Variants of a minibinder against histidinol-phosphatase

The starting design is an 82-residue minibinder that rests its second and third helices against a histidinol-phosphatase from Lachnospiraceae. All structures and outcomes here are computed rather than measured, so each binding effect is a prediction.

Target: MIDLGEKYVFHVHTKRCGHASDEPDELYIKRAVEMGAESITFTDHAPFPNDPFNGRMKYSQLEEYIASLKQLKEKYNGIIDVHIGLEIEYIPSYWSYYEKLRANNDLEILMLGQHHYEISNGVYSFEKSTADNEYVGICKAIYEGINTGLFDVVAHPDRAFRMEREWSNEMTVFSNKLIDSAIKHNVKLEKNYSSMKKEGLYWKQFWDMLHDESDVIYGCDAHSVDSLILTV

Starting design: GGRPLTADEKEFFRLAREMAVAVKNGDPSAKELERKVKQAYLRAEDTGDPDDEDAYEDFFQLAQDGKVDEFDALLAEFKASQ

Predicted structure:
Amino acid sequence: MIDLGEKYVFHVHTKRCGHASDEPDELYIKRAVEMGAESITFTDHAPFPNDPFNGRMKYSQLEEYIASLKQLKEKYNGIIDVHIGLEIEYIPSYWSYYEKLRANNDLEILMLGQHHYEISNGVYSFEKSTADNEYVGICKAIYEGINTGLFDVVAHPDRAFRMEREWSNEMTVFSNKLIDSAIKHNVKLEKNYSSMKKEGLYWKQFWDMLHDESDVIYGCDAHSVDSLILTV
Amino acid sequence: GGRPLTADEKEFFRLAREMAVAVKNGDPSAKELERKVKQAYLRAEDTGDPDDEDAYEDFFQLAQDGKVDEFDALLAEFKASQ
């Protein structure tokens, strides 16, 4: 994973996802400069070929997203490091797509943000219920994703438990497997400032299993310039 | 004022409120309703406004607790906040 410096703004979305503010990419960068950040990292929601998922840019916009941020990265060279990345689910049937993304030298970071999982070919967890709790499928997908070596960071991993009321032994088992795999593969785990404000989204029991802050990265999940948070 | 609800958000709120009522009344149908609500939650997350995703968790917890009046109050606030 690239070095973000000591003062950074990480996990930033753009207007292309359709649910962020109208603010152009450059305003995020200007704000990060004002805040004293050494780097800002954009990880907008990745589109997939043929646009099977919502709440993200269209696949036809991916090239423009990268080009716009690359131009801004060059413009702000020597002022602030602008890093270009994506927040993306691991869906094994799209293996060739991940190979294409990793081959793109302009994409510096792939962040694993597992919002759903593939139950069977072309059938996703938001389309059909299973007998298992939701976090079982999510945690398995994250674990498999980490083991591929494709991803640099796992976004808000404990958000997998958002439908649960109480911590359980099963949640401990899945969390330990995920954490051990992330450490083994040098994949960072993201503490999400947005999730930390909300009891159902942030689980202290998960984070207490981590003993080395070097395994943690902080992200703001910003969808507007005003929601940027500087990590110091 | 607020933005129109998506079709998936409408379905989530409808089912979640039905669950809240079932839980409050001790109705054994609450368990099956919870399964349906979880599925509707996932659809709302996929098609809804991510700025509102954190709110869906609040509604789900109120439904699990059978807190119908609190659910209705929060929904009125949600609609007004756009």

Binder residues Lys38, Tyr41, Leu42 and Phe60 gather around target Met163. Binder Gln39 hydrogen bonds to the backbone of target Ser125, Phe126 and Ser129. The binder's Glu45, Asp54, Asp58 and Asp65 form salt bridges with the target's Arg162, Arg159, Lys198 and Arg165, respectively. This design is the current lead at the outset.

As a result of mutating binder glutamine 39 to alanine, much predicted affinity is lost. A methyl group cannot make glutamine's hydrogen bonds to the target backbone, which may be why the design finds no reliable placement.

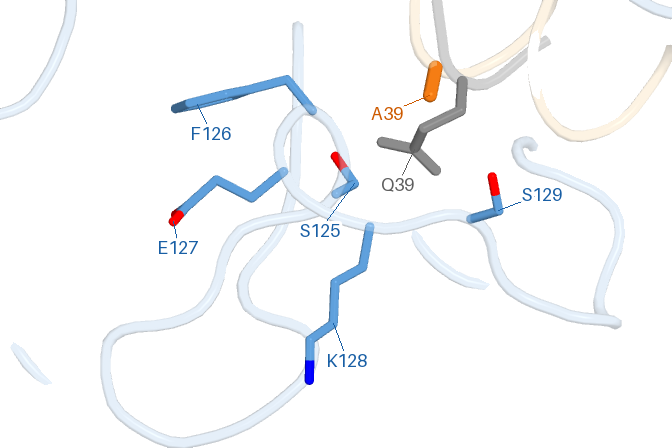
Glutamine 39 (old side chain, gray) to alanine (new, orange), with target Ser125 through Ser129 (blue). Each close-up shows one of several predicted models, with close polar atoms joined by dashes; only those that persist from model to model count as bonds in the text.

Under leucine 42 to tyrosine, aspartate 58 to lysine and glutamine 61 to tryptophan, the interface is expected to become far weaker. No dependable pose emerges. Reversing the charge opposite target Lys198 could be responsible, as could extra bulk beside target Phe126 or Arg165, but the effects cannot be separated.

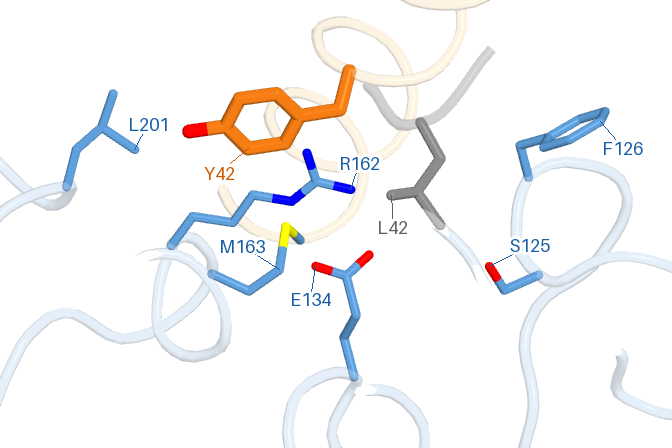
Leucine 42 to tyrosine, with target Phe126, Glu134 and Met163.

Judged against the current lead, the tyrosine 41 to glutamine design has a much looser predicted hold. Its placement is uncertain, and a polar amide is probably a poor substitute for the ring that lies against target Met163.

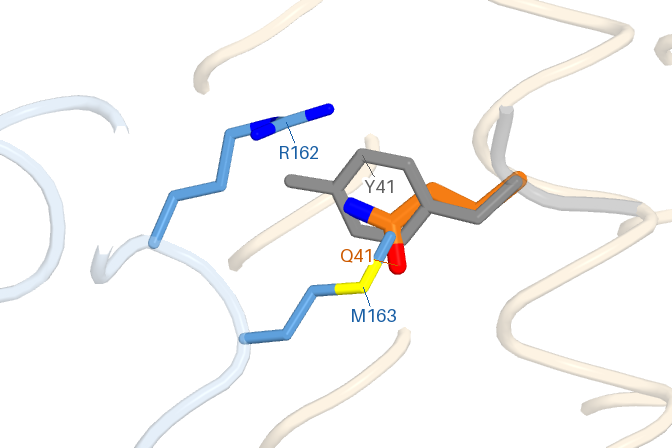
Tyrosine 41 to glutamine, overlaid on the earlier pose, with target Arg162 and Met163.

Mutating lysine 38 to leucine costs a great deal of predicted affinity. The binder no longer docks convincingly. Lysine leans on target Met163, a contact that leucine might also make, so packing alone does not explain the loss.

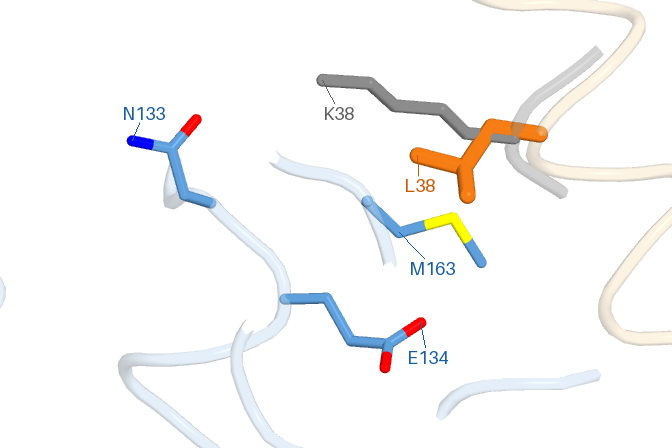
Lysine 38 to leucine, with target Asn133, Glu134 and Met163.

Under phenylalanine 60 to leucine, the modeled interface becomes far stronger, and this design becomes the current lead. Both side chains touch target Met163, but the smaller one may let its neighbors settle better. Binder Lys38 gains a hydrogen bond to that methionine's backbone, and binder Tyr41 reaches target Arg162. Binder Gln39 gains a hydrogen bond to target Ser129 and loses the one to Ser125, while binder Pro50 leaves target His19.

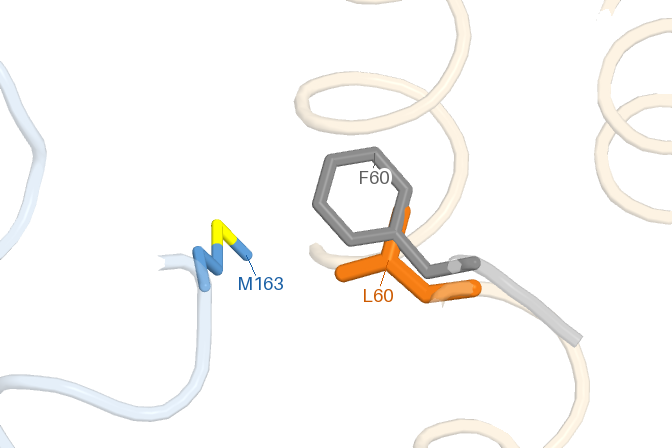
Phenylalanine 60 to leucine, with target Met163.

Compared with that lead, the tyrosine 41 to methionine design has a much firmer predicted hold, and the mutation is carried forward. Methionine stays on target Met163 but gives up the ring's contact with target Arg162. Binder Glu57 now forms salt bridges with target Arg159 and Arg162, while binder Glu45 loses one with Arg159. A slimmer nonpolar chain may cover the target methionine while leaving the arginines more room.

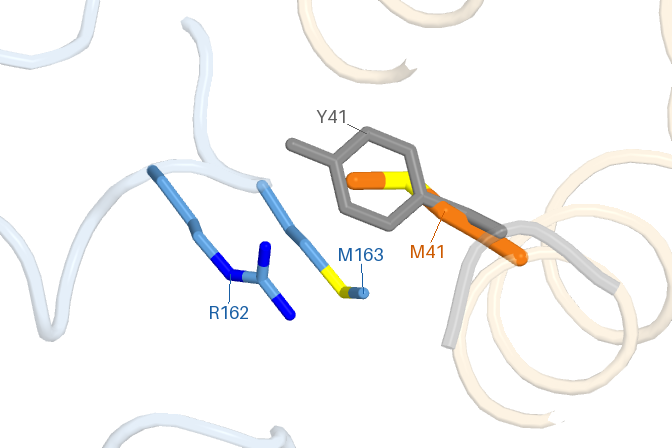
Tyrosine 41 to methionine, with target Arg162 and Met163.

As a result of aspartate 46 to leucine, predicted affinity falls sharply. Contact with target Phe126 survives, but the hydrogen bond from this residue's backbone to target Asn54 disappears. Despite the nearby ring, the site seems to prefer a polar side chain.

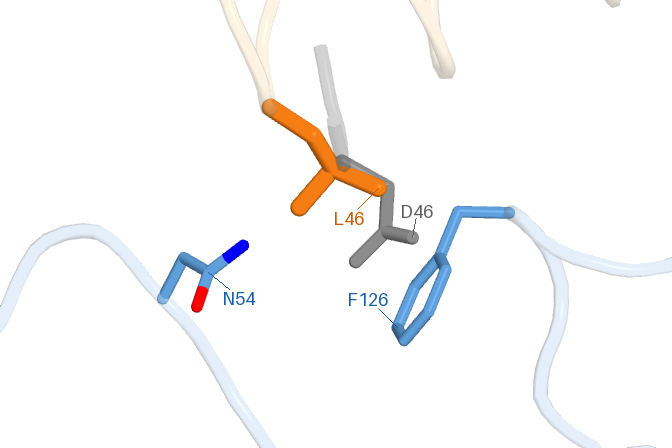
Aspartate 46 to leucine, with target Asn54 and Phe126.

With methionine 41 to glycine, the interface is predicted to become far weaker. The pose is unresolved. Glycine leaves no side chain to cover target Met163, and its flexibility may also loosen the binder's second helix.

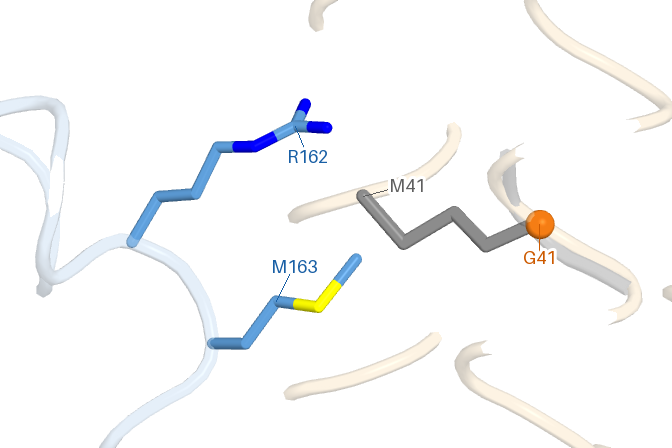
Methionine 41 to glycine, overlaid on the earlier pose, with target Arg162 and Met163.

Against the current lead, a design combining glutamine 39 to tyrosine, leucine 60 to methionine and glutamine 61 to aspartate has a much looser computed hold. Its geometry cannot be trusted. The replaced residues contact target Ser129, Met163, Arg165 and Glu199, so the damage could arise at several places.

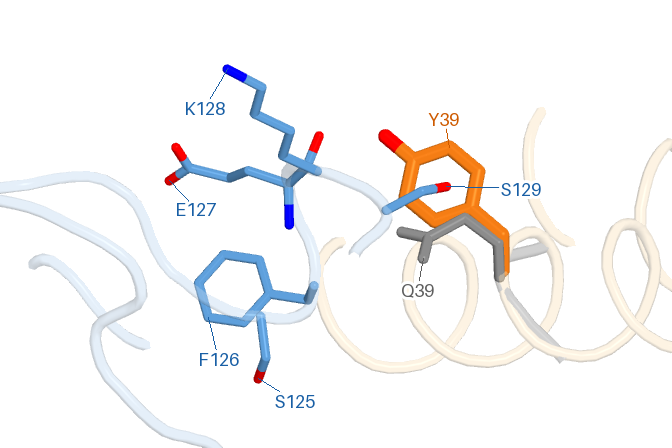
Glutamine 39 to tyrosine, overlaid on the earlier pose, with target Ser125 through Ser129.

As a result of glutamine 39 to tyrosine alone, much predicted affinity is again lost. The ring lies along target Glu127, Lys128 and Ser129 and hydrogen bonds to the Glu127 backbone, but the bond to Ser129 is gone. Broader contact apparently does not replace a well-placed amide.

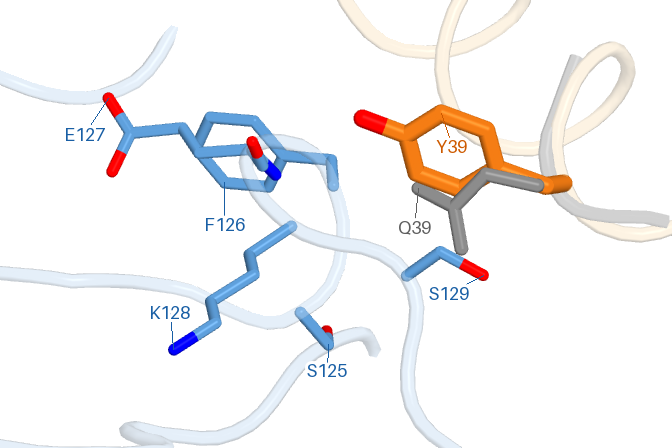
Glutamine 39 to tyrosine, with target Glu127, Lys128 and Ser129.

Under arginine 35 to glutamate, lysine 38 to arginine and glutamine 39 to arginine, the modeled interface becomes far weaker. No clear binding mode remains. In the lead, binder Arg35 only grazes the target, whereas Lys38 pairs with target Glu164 and Gln39 bonds to target Ser129. The latter two positions are the likelier causes, though neither is isolated here.

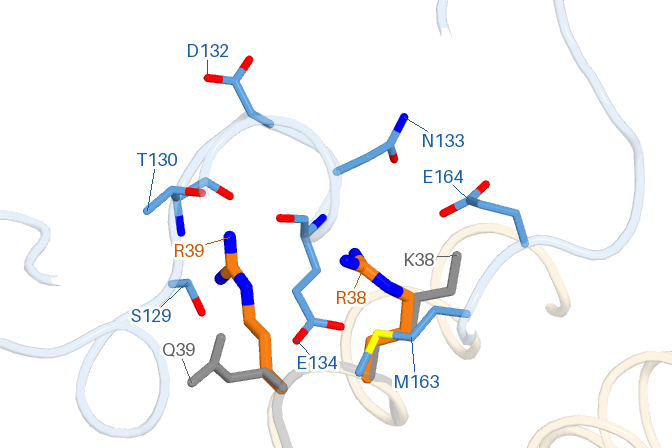
Glutamine 39 and lysine 38 to arginine, overlaid on the earlier pose, with target Ser129, Met163 and Glu164.

Judged against the current lead, the glutamate 53 to asparagine design has a looser predicted hold. Glutamate hydrogen bonds to target His19 and His45, while the shorter asparagine makes no lasting contact. Binder Asp54 also slips away from target Lys198 and Leu201. These losses seem to outweigh any relief from removing a negative charge near target Asp221.

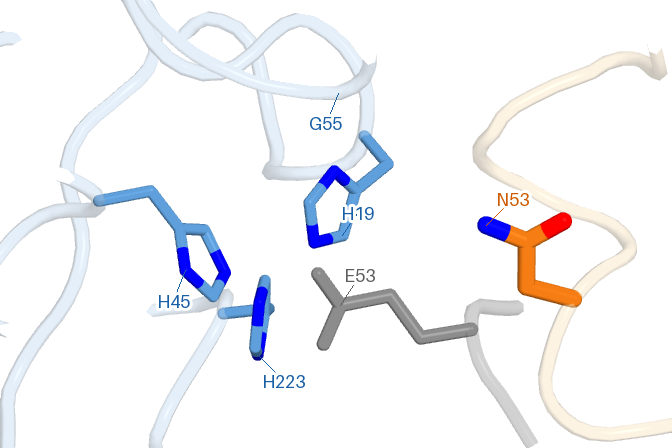
Glutamate 53 to asparagine, with target His19, His45, Gly55 and His223.

Mutating lysine 38 to valine brings a large loss of predicted affinity. The design has no settled position. In the current lead, lysine bonds to the backbone of target Met163 and pairs with target Glu164. Valine, like leucine earlier, lacks the reach and charge that probably matter here.

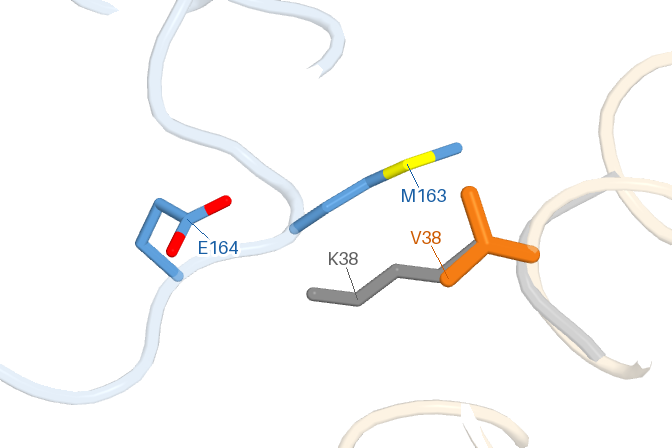
Lysine 38 to valine, overlaid on the earlier pose, with target Met163 and Glu164.

Under leucine 60 to threonine, the interface is expected to become much weaker. Docking is again uncertain. Threonine is shorter, more polar and less suited to a helix, so it likely covers target Met163 poorly.

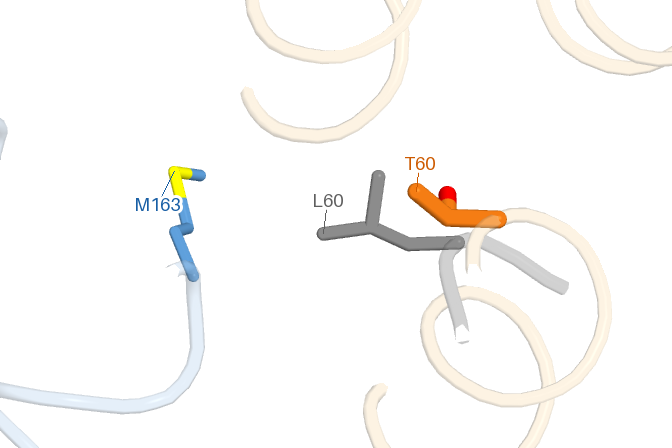
Leucine 60 to threonine, with target Met163.

Relative to the current lead, the aspartate 46 to glutamine design has a firmer predicted hold and takes its place. Glutamine keeps the contacts with target Asn54 and Phe126, adds one with Phe53 and hydrogen bonds to the backbone of target Pro52. Binder Gln39 also regains its bond to the target Phe126 backbone. A longer polar chain appears to supply both packing and hydrogen bonding.

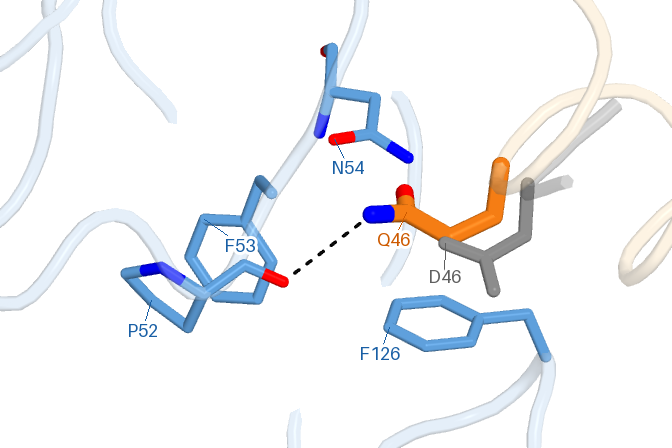
Aspartate 46 to glutamine, with target Pro52, Phe53, Asn54 and Phe126.

As a result of methionine 41 to leucine, aspartate 51 to lysine and glutamate 57 to leucine, predicted affinity is gained, and all three mutations join the current lead. Binder Leu41 stays on target Met163, and Lys51 only brushes target Gly18 and His19. Binder Leu57 gives up glutamate's salt bridges but still lies against target Arg162 and Leu201. Binder Glu45, Gln46 and Gly48 add contacts with target Asn54, while binder Glu53 parts from target His45 and Asp221, and binder Asp54 loses its bridge to target Arg159. No single mutation can be credited.

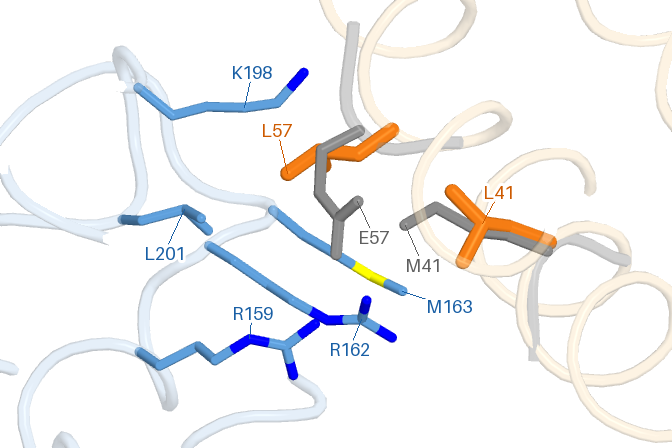
Glutamate 57 and methionine 41 to leucine, with target Arg159, Arg162, Met163 and Leu201.

Under aspartate 54 to serine, the modeled interface becomes neither clearly stronger nor weaker, and the lead keeps aspartate. By now that side chain only skims target Arg159, so serine's lack of a steady contact probably costs little.

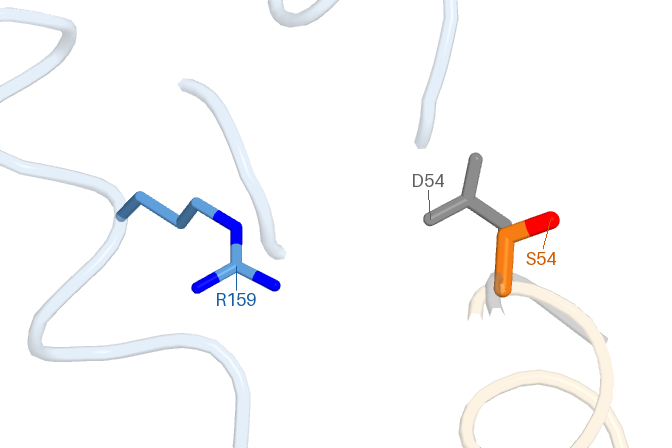
Aspartate 54 to serine, with target Arg159.

Judged against the current lead, the leucine 41 to isoleucine design has about the same predicted hold, so leucine stays. Either isomer rests on target Met163, suggesting some tolerance of shape, although binder Gln39 loses its bond to the target Phe126 backbone.

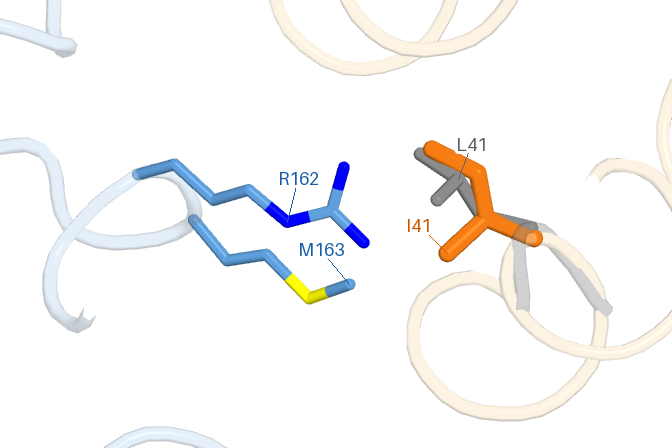
Leucine 41 to isoleucine, with target Arg162 and Met163.

The best design overall carries tyrosine 41 to leucine, aspartate 46 to glutamine, aspartate 51 to lysine, glutamate 57 to leucine and phenylalanine 60 to leucine. Its interface is modeled with confidence, and it is predicted to bind far better than the start.

Final design: GGRPLTADEKEFFRLAREMAVAVKNGDPSAKELERKVKQALLRAEQTGDPKDEDAYLDFLQLAQDGKVDEFDALLAEFKASQ

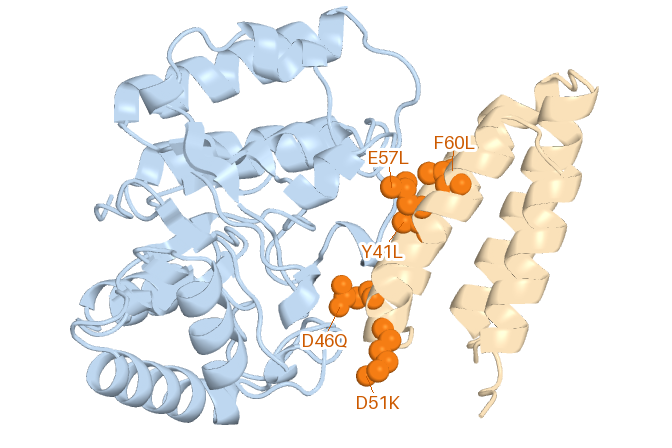
The whole final complex, with the target pale blue, the binder pale orange and side chains that differ from the start as orange spheres.

The predictions favor a binder that surrounds target Met163 with medium-sized nonpolar side chains: leucine at 60 and leucine, isoleucine or methionine at 41, alongside Leu42. Around this core they favor long polar residues, with Lys38 reaching target Glu164, Gln39 bonding to the target backbone at Ser125 and Phe126, Gln46 meeting target Phe53 and Asn54, and Glu53 bonding to target His19. Binder Glu45, Asp58 and Asp65 retain salt bridges with target Arg162, Lys198 and Arg165, though none is tested alone, while acids at binder positions 54 and 57 appear dispensable in the final setting. The choices to avoid, by these predictions, are aromatic, very small or polar residues at 41 and 60, nonpolar replacements at 38 and 46, alanine or tyrosine at 39, and a shorter neutral residue at 53.